# Reshaping a nanobody interface against a DUF433 protein

The target was a DUF433 domain-containing protein from Chloroflexota. Its binding site combined a helical surface with short strands and the loop between them.

Target sequence: MIPAAPTITIPLHTDEEGVIRVGKSRVRLEQIIHAYYLGETPEGIVDSFPSLTTSDVYAVVAYYLANRQAVDAYVRQRDEQVEQIIHEMQSNLTPEARDLRTRLRAYKDDQKKHQ

Starting nanobody: QVQLVESGGGSVQAGGSLRLSCAASGNIDSVFMYGWFRQGPGKEREGVASINVVLGTTYYTDSVKGRFTISQDNAKNTIYLQMNSLKPEDTAMYFCAGGRRPRRKALKVEEYDYWGRGTQVTVSS

Co-folded model of the target and the binder:
Amino acid sequence: MIPAAPTITIPLHTDEEGVIRVGKSRVRLEQIIHAYYLGETPEGIVDSFPSLTTSDVYAVVAYYLANRQAVDAYVRQRDEQVEQIIHEMQSNLTPEARDLRTRLRAYKDDQKKHQ
Amino acid sequence: QVQLVESGGGSVQAGGSLRLSCAASGNIDSVFMYGWFRQGPGKEREGVASINVVLGTTYYTDSVKGRFTISQDNAKNTIYLQMNSLKPEDTAMYFCAGGRRPRRKALKVEEYDYWGRGTQVTVSS
């Protein structure tokens, strides 16, 4: 029997620290959104995050497409928080550690170009 | 900077209804929680209801559950508090608040960064 007004629960929740996570996993919303921006299909995303179901990922993408402004703002804030943490760590790094981090970032940027 | 301006307060008989509005302006993309707080004479400010901007989920203090509903409009610039079955103990100055972190339950004053000036609600017997 199909309900007269069928609904799907979107598998997103906010944990005690203010991080929005997916399903019964510790996968973060921004991880899914980043993968989606890079052109990954929901099936490819499930391969990368095997604790999620295909239904979870499709529901999250659908929610995102319906709520772009709020989700984009959230992901941007999360990304900025990560960049600030990295910057603070770098301010306390030795010269050798700073050099290593710089080379790793360049490597990551090169990998983005070849995806 | 976020500015919050409340409206819709007034006087009503017990059992009546009021709808409060909170107009948000400024850098509202930095706000991920909205809340309504209230403060009676000689009492501390207490959280009444909160809404998560990203997920739309809500939370209420026990004394208002089933009577009050927090919501936000399509543009996400206005937050409402629908207050039904009002009681004299609901009499208070009501404040709109905005927070920069999304939360599941956000009824504590320290969880909010931006505050309106308040609107008075008076419920008579």
């Amino acid at each position: 029997m199909i309900p007269a007004a069928p609904t799907i629960t979107i598998p997103l929740h906010t944990d005690e620290e203010g991080v929005i996570r997916v399903g019964k996993s510790r996968v973060r919303l921004e991880q899914i959104i980043h993968a989606y921006y890079l052109g990954e299909t929901p099936e490819g995303i499930v391969d990368s995050f095997p604790s999620l179901t295909t239904s979870d990922v499709y529901a999250v993408v659908a929610y995102y497409l319906a709520n772009r402004q709020a989700v984009d703002a959230y992901v941007r804030q999360r990304d900025e928080q990560v960049e600030q943490i990295i910057h603070e760590m770098q301010s306390n790094l030795t010269p050798e550690a700073r050099d290593l981090r710089t080379r790793l970032r360049a490597y990551k940027d090169d990998q983005k170009k070849h995806q | 900077q976020v500015q919050l301006v409340e409206s819709g307060g007034g006087s009503v008989q017990a059992g009546g209804s009021l709808r409060l509005s909170c107009a948000a302006s400024g850098n509202i993309d930095s706000v991920f929680m909205y809340g309504w707080f209230r403060q009676g004479p000689g009492k501390e400010r207490e959280g009444v209801a909160s809404i998560n901007v990203v997920l739309g989920t809500t939370y209420y203090t026990d004394s208002v559950k089933g009577r009050f509903t927090i919501s936000q409009d399509n543009a996400k610039n206005t937050i409402y508090l629908q207050m039904n079955s009002l009681k004299p103990e609901d009499t208070a100055m009501y404040f709109c608040a905005g927070g920069r972190r999304p939360r599941r339950k956000a009824l504590k004053v320290e969880e909010y960064d931006y505050w309106g000036r308040g609107t008075q609600v008076t419920v008579s017997s």

Residues are numbered sequentially along each chain, not by an antibody scheme. All structures were computed, and every outcome came from comparing predicted interfaces rather than from measurement.

In the starting model, the binder's CDR1 laid F32 against target A73, Y74 and Q77. Its CDR2 placed V54 and L55 against target I20, while N52 hydrogen-bonded to target T14. From CDR3, P102 rested on target Y74. Each mutant was built on the incumbent, the best design so far, and compared with it.

## The nonpolar contacts and their neighbours

For the binder carrying D29N and V54F, predicted association was strongly disfavored relative to the incumbent. Binder D29 had only grazed the target, whereas V54 had nestled against target I20 and Y74, with a backbone hydrogen bond to Y63. The mutant could not be placed reliably. A phenyl ring may have been too large for the valine's niche, although the substitutions were not separated.

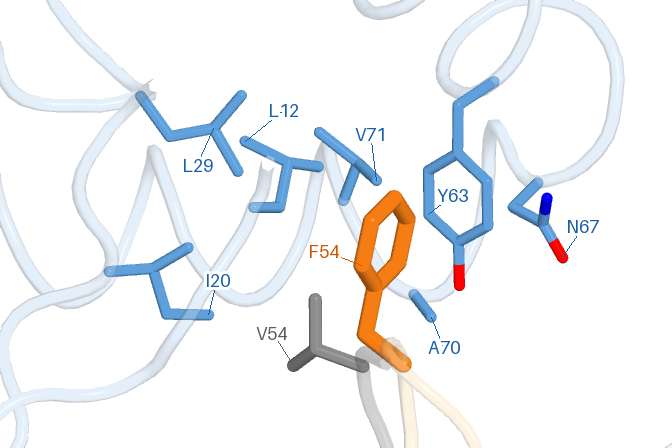
V54F overlaid on the earlier pose near target I20, Y63 and V71, with the old side chain gray, the new one orange and target residues blue. Only one of the repeated predictions is pictured each time, with dashes for its possible hydrogen bonds; only those that persist from model to model count as bonds in the text.

Benchmarked against the incumbent, the D29Q and F32Q mutant ranked far lower for predicted binding. No dependable pose emerged. Glutamine is polar and flexible, so it probably made a poor replacement for the ring that had covered target A73, Y74 and Q77.

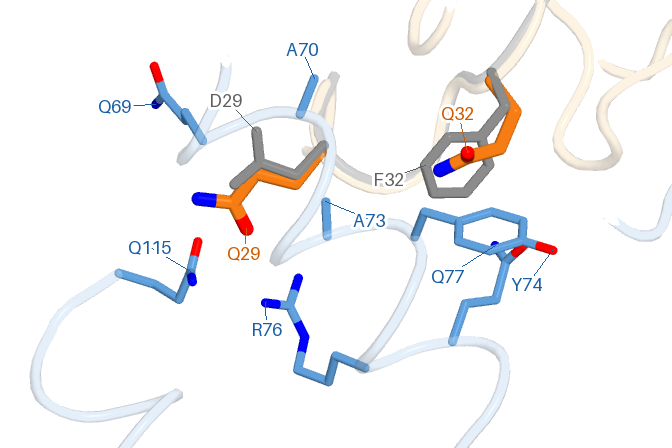
F32Q and D29Q beside target Q69, A73, Y74, R76 and Q77.

If L55F and R100L went ahead, the incumbent was expected to remain by far the better binder. Binder L55 had fitted against the target's strand residues L12, H13 and I20, and R100 had made a backbone hydrogen bond to target Q77. The new contacts were uncertain, but a rigid ring may have suited the strands less well than leucine.

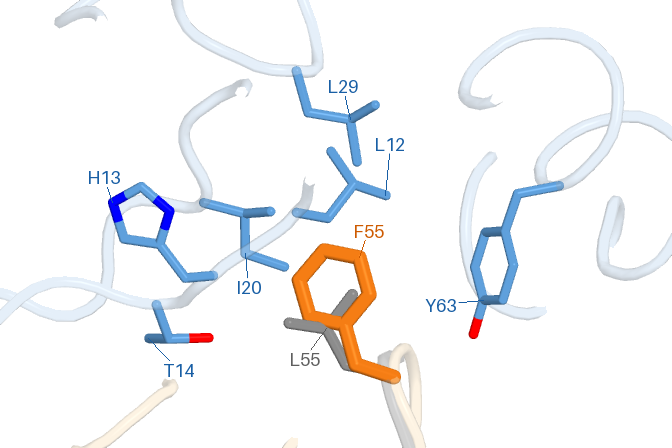
L55F overlaid on the earlier pose near target L12, H13, I20 and Y63.

With S30G, V53L and R103K, modelled association was heavily disfavored. The original residues had only brushed the target: S30 at Q77, V53 at A70, and R103 at T14 and E16. Such light contacts did not explain why the mutant lacked a credible pose.

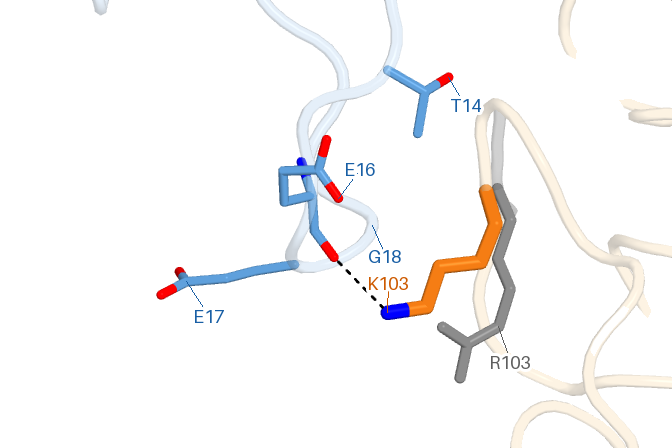
R103K near target T14, E16, E17 and G18.

Set against the incumbent, the F32Y and V54Y mutant ranked far lower for computed binding, with no trustworthy placement. Both original side chains had leaned on target Y74. Tyrosine added a hydroxyl at one position and considerable bulk at the other, and either could have disturbed that packing.

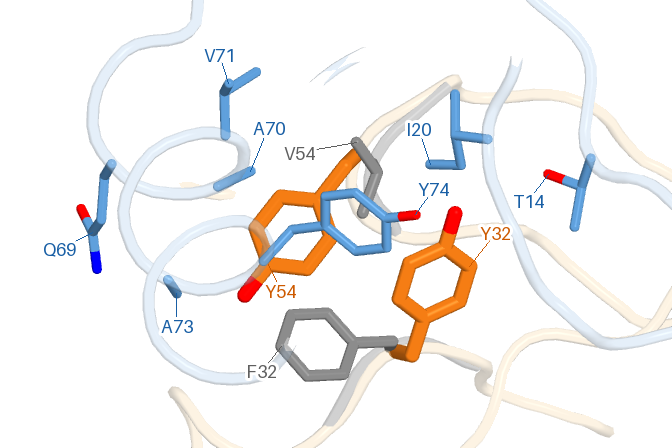
V54Y and F32Y overlaid on the earlier pose near target I20, A70, A73 and Y74.

Had F32Y and R101M been adopted, predicted binding would have fallen far below the incumbent's. The model again settled on no clear arrangement. Methionine could not reproduce the hydrogen bond from binder R101 to the backbone of target E17, and the tyrosine hydroxyl may have been costly to bury against the helix.

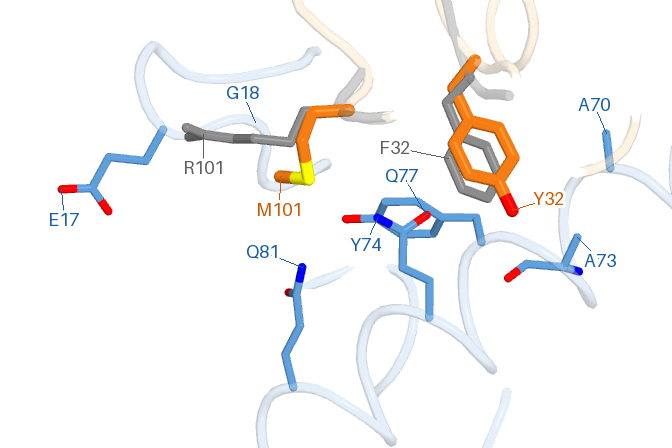
F32Y and R101M with target E17, A73, Y74, Q77 and Q81.

## The rim and the core it surrounds

For the binder carrying I28T and R104K, predicted association was favored, and this mutant became the incumbent. Binder position 28 had no persistent target contact before or after, and K104 skimmed target T14 just as the arginine had. These contacts did not account for the gain, but both substitutions were carried forward.

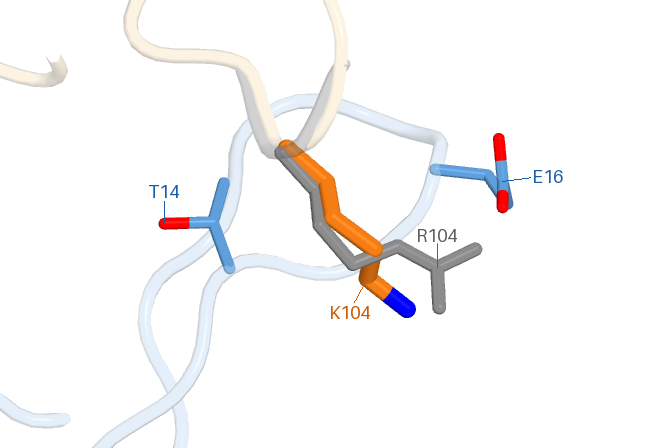
R104K beside target T14 and E16.

Compared with the new incumbent, the V53S and L55M mutant ranked far lower for predicted binding. It had no reliable pose. Unbranched methionine may have filled the surface at target L12, H13 and I20 less snugly than leucine, while serine replaced a nonpolar side chain lying just within reach of target A70.

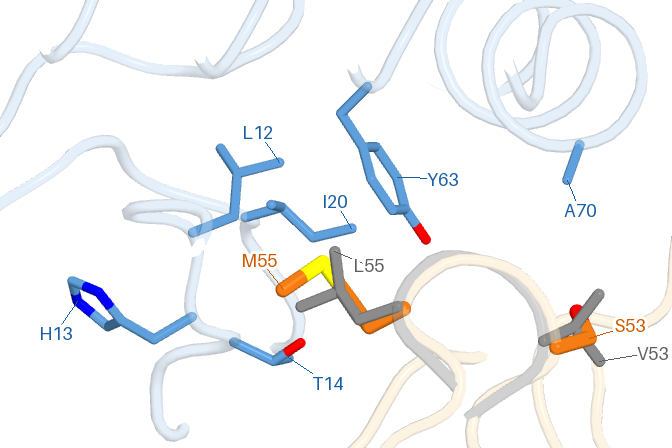
L55M and V53S overlaid on the earlier pose near target L12, H13, I20 and A70.

If D29G and F32N were introduced, the incumbent was expected to bind far better. In the incumbent, binder D29 now lay against target A73 and formed a salt bridge with R76. Glycine removed that side chain, and asparagine put a small polar group in place of the F32 ring. Losing both holds on the helix plausibly explained the absence of a defined complex.

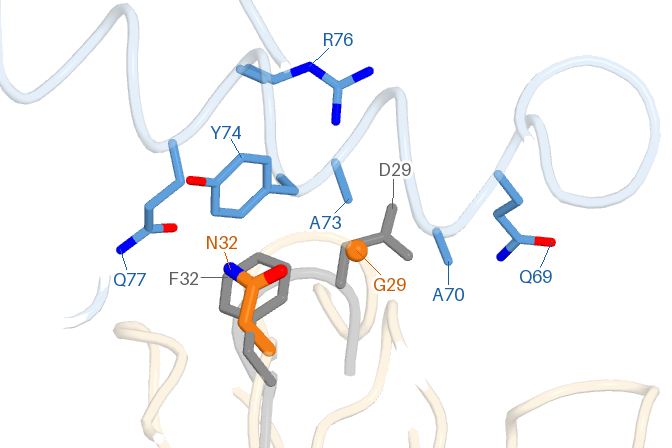
F32N and D29G beside target A73, Y74, R76 and Q77.

With V54I and R103V, computed association was strongly disfavored, and the binder's placement became uncertain. Isoleucine is only one carbon larger than valine, so the space beside target I20 and Y74 may have been very tight. However, binder R103 could have mattered to the shape of CDR3 despite its faint contact with target T14.

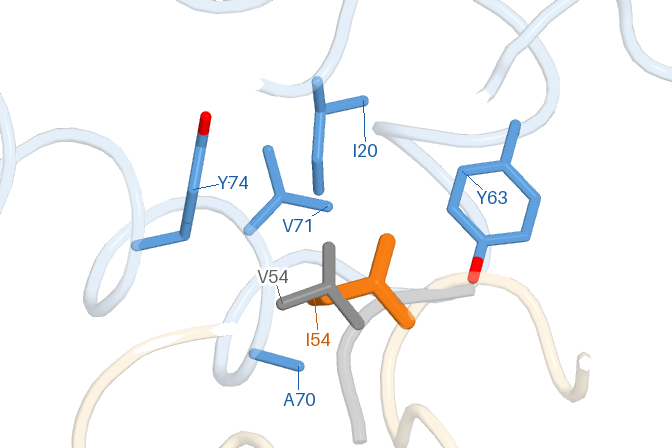
V54I among target I20, Y63, A70, V71 and Y74.

Benchmarked against the incumbent, the F32Y and K104T mutant ranked far lower for modelled binding. No convincing pose was found. Binder K104 had scarcely reached target T14, so suspicion fell more naturally on the hydroxyl added to the well-packed F32 ring, though it was never tested alone.

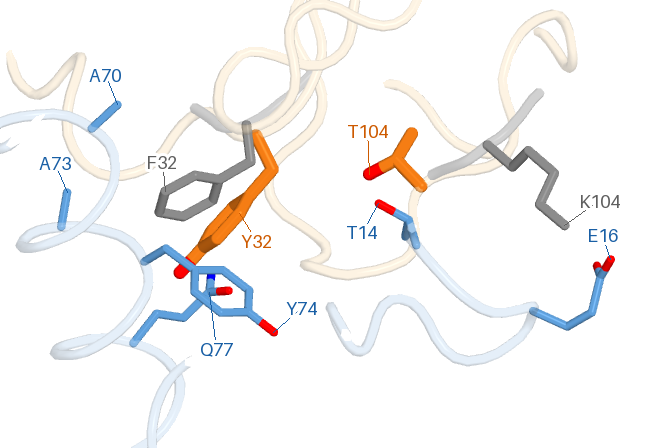
F32Y and K104T overlaid on the earlier pose near target T14, E16, A73, Y74 and Q77.

Had V53I and V54Y gone ahead, the incumbent would have stayed much the stronger predicted binder. The substitutions enlarged adjacent CDR2 residues, one near target A70 and the other against I20 and Y74. Crowding was a reasonable inference, although the mutant's pose was too uncertain to show it.

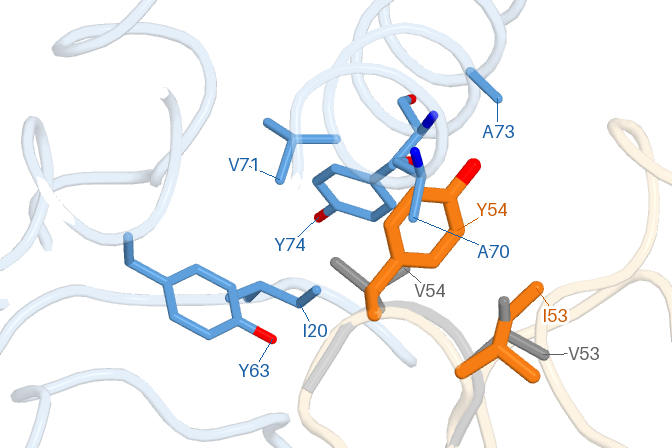
V54Y and V53I overlaid on the earlier pose near target I20, Y63, A70 and Y74.

For the binder carrying F32S and R100Y, predicted association was sharply disfavored, with no settled binding mode. Serine offered little surface to cover target A73, Y74 and Q77. A backbone hydrogen bond like that between binder R100 and target Q77 can in principle survive a substitution, which made the lost ring the likelier cause.

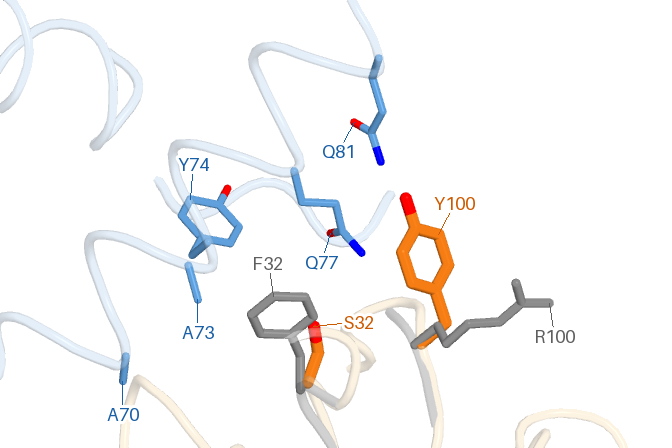
F32S and R100Y overlaid on the earlier pose near target A73, Y74, Q77 and Q81.

## The helix face and the strand edge

Set against the incumbent, the D29I, F32L and T57E mutant ranked higher for predicted binding and replaced it. Binder L32 preserved the packing on target A73, Y74 and Q77, showing that an aromatic ring was dispensable here. Binder I29 gave up the salt bridge to target R76 and rested on Q69 instead.

Where T57 had made no lasting contact, binder E57 hydrogen-bonded to the backbone and side chain of target T14, probably helped by glutamate's longer reach. Binder L55 also gained contact with target Y63. All three substitutions were kept, and none could be credited alone.

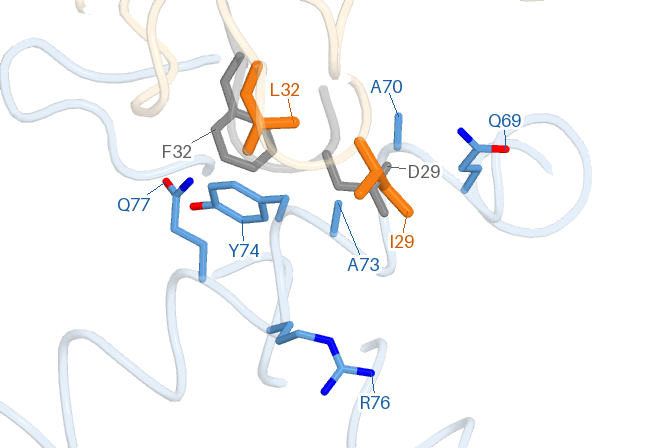
F32L and D29I beside target Q69, A73, Y74, R76 and Q77.

If I29L, L32Y and V53K went ahead, the incumbent was expected to remain the better binder by a wide margin. Binder L29 still touched target Q69, and Y32 retained the helix packing while hydrogen-bonding to the backbone of target A73. Binder K53 lost the valine's slight contact with target A70. Elsewhere, E57 met target H13, and K104 gained packing on target D15 and a salt bridge with E16.

These added contacts did not explain the loss. The cost of burying a hydroxyl, or of putting a charge at position 53, may have outweighed them.

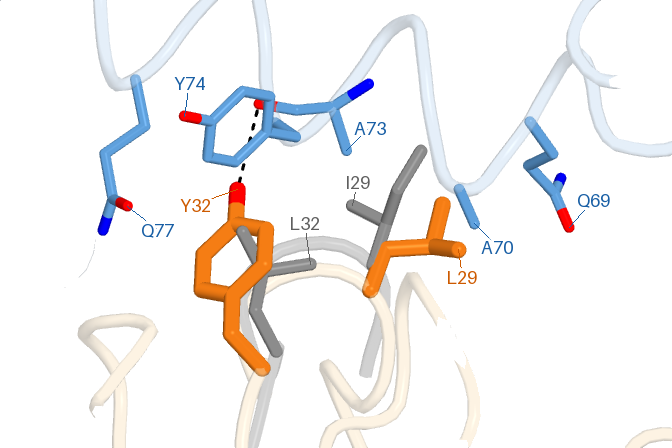
L32Y and I29L beside target Q69, A73, Y74 and Q77.

For the binder carrying I29D and P102T, predicted association was favored over the incumbent, and both substitutions were kept. The restored D29 hydrogen-bonded to target Q69, where isoleucine had simply packed. Binder T102 maintained the proline's contact with target Y74 and added a hydrogen bond to the backbone of G18, consistent with threonine offering both a methyl and a hydroxyl.

Nearby, binder R101 settled against target Q77 and K104 against D15 and E16, while R100 lost its backbone hydrogen bond to Q77. Either substitution could have driven the gain.

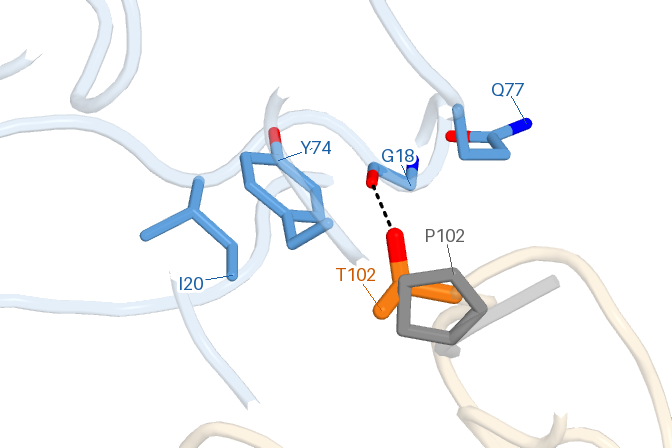
P102T among target G18, I20, Y74 and Q77.

## The assembled interface

That mutant was the best design overall, with predicted binding far better than the starting nanobody's. It carried I28T, F32L, T57E, P102T and R104K, with position 29 back at aspartate.

Final nanobody: QVQLVESGGGSVQAGGSLRLSCAASGNTDSVLMYGWFRQGPGKEREGVASINVVLGETYYTDSVKGRFTISQDNAKNTIYLQMNSLKPEDTAMYFCAGGRRTRKKALKVEEYDYWGRGTQVTVSS

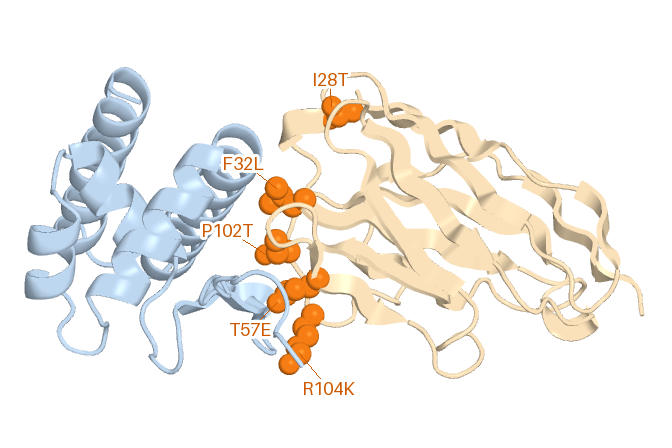
The whole final complex, with the target pale blue, the binder pale orange and side chains that differ from the start as orange spheres.

The predictions favored a compact nonpolar core on the binder: leucine or phenylalanine at 32 against target A73, Y74 and Q77, valine at 54 against I20 and Y74, and leucine at 55 against the strands and Y63. Around it, the favored design used polar side chains. Binder D29 paired with target Q69, N52 and E57 with T14, R101 with Q81, and T102 with the G18 backbone, while K104 supplied a positive charge for target E16.

The predictions disfavored mutants with polar residues at binder position 32, tyrosine included, larger residues at 54, or replacements for V53, L55, R100, R101 or R103. Because substitutions always came in groups, these preferences remained inferences. They pointed toward preserving the close nonpolar fit and adding hydrogen bonds along its border.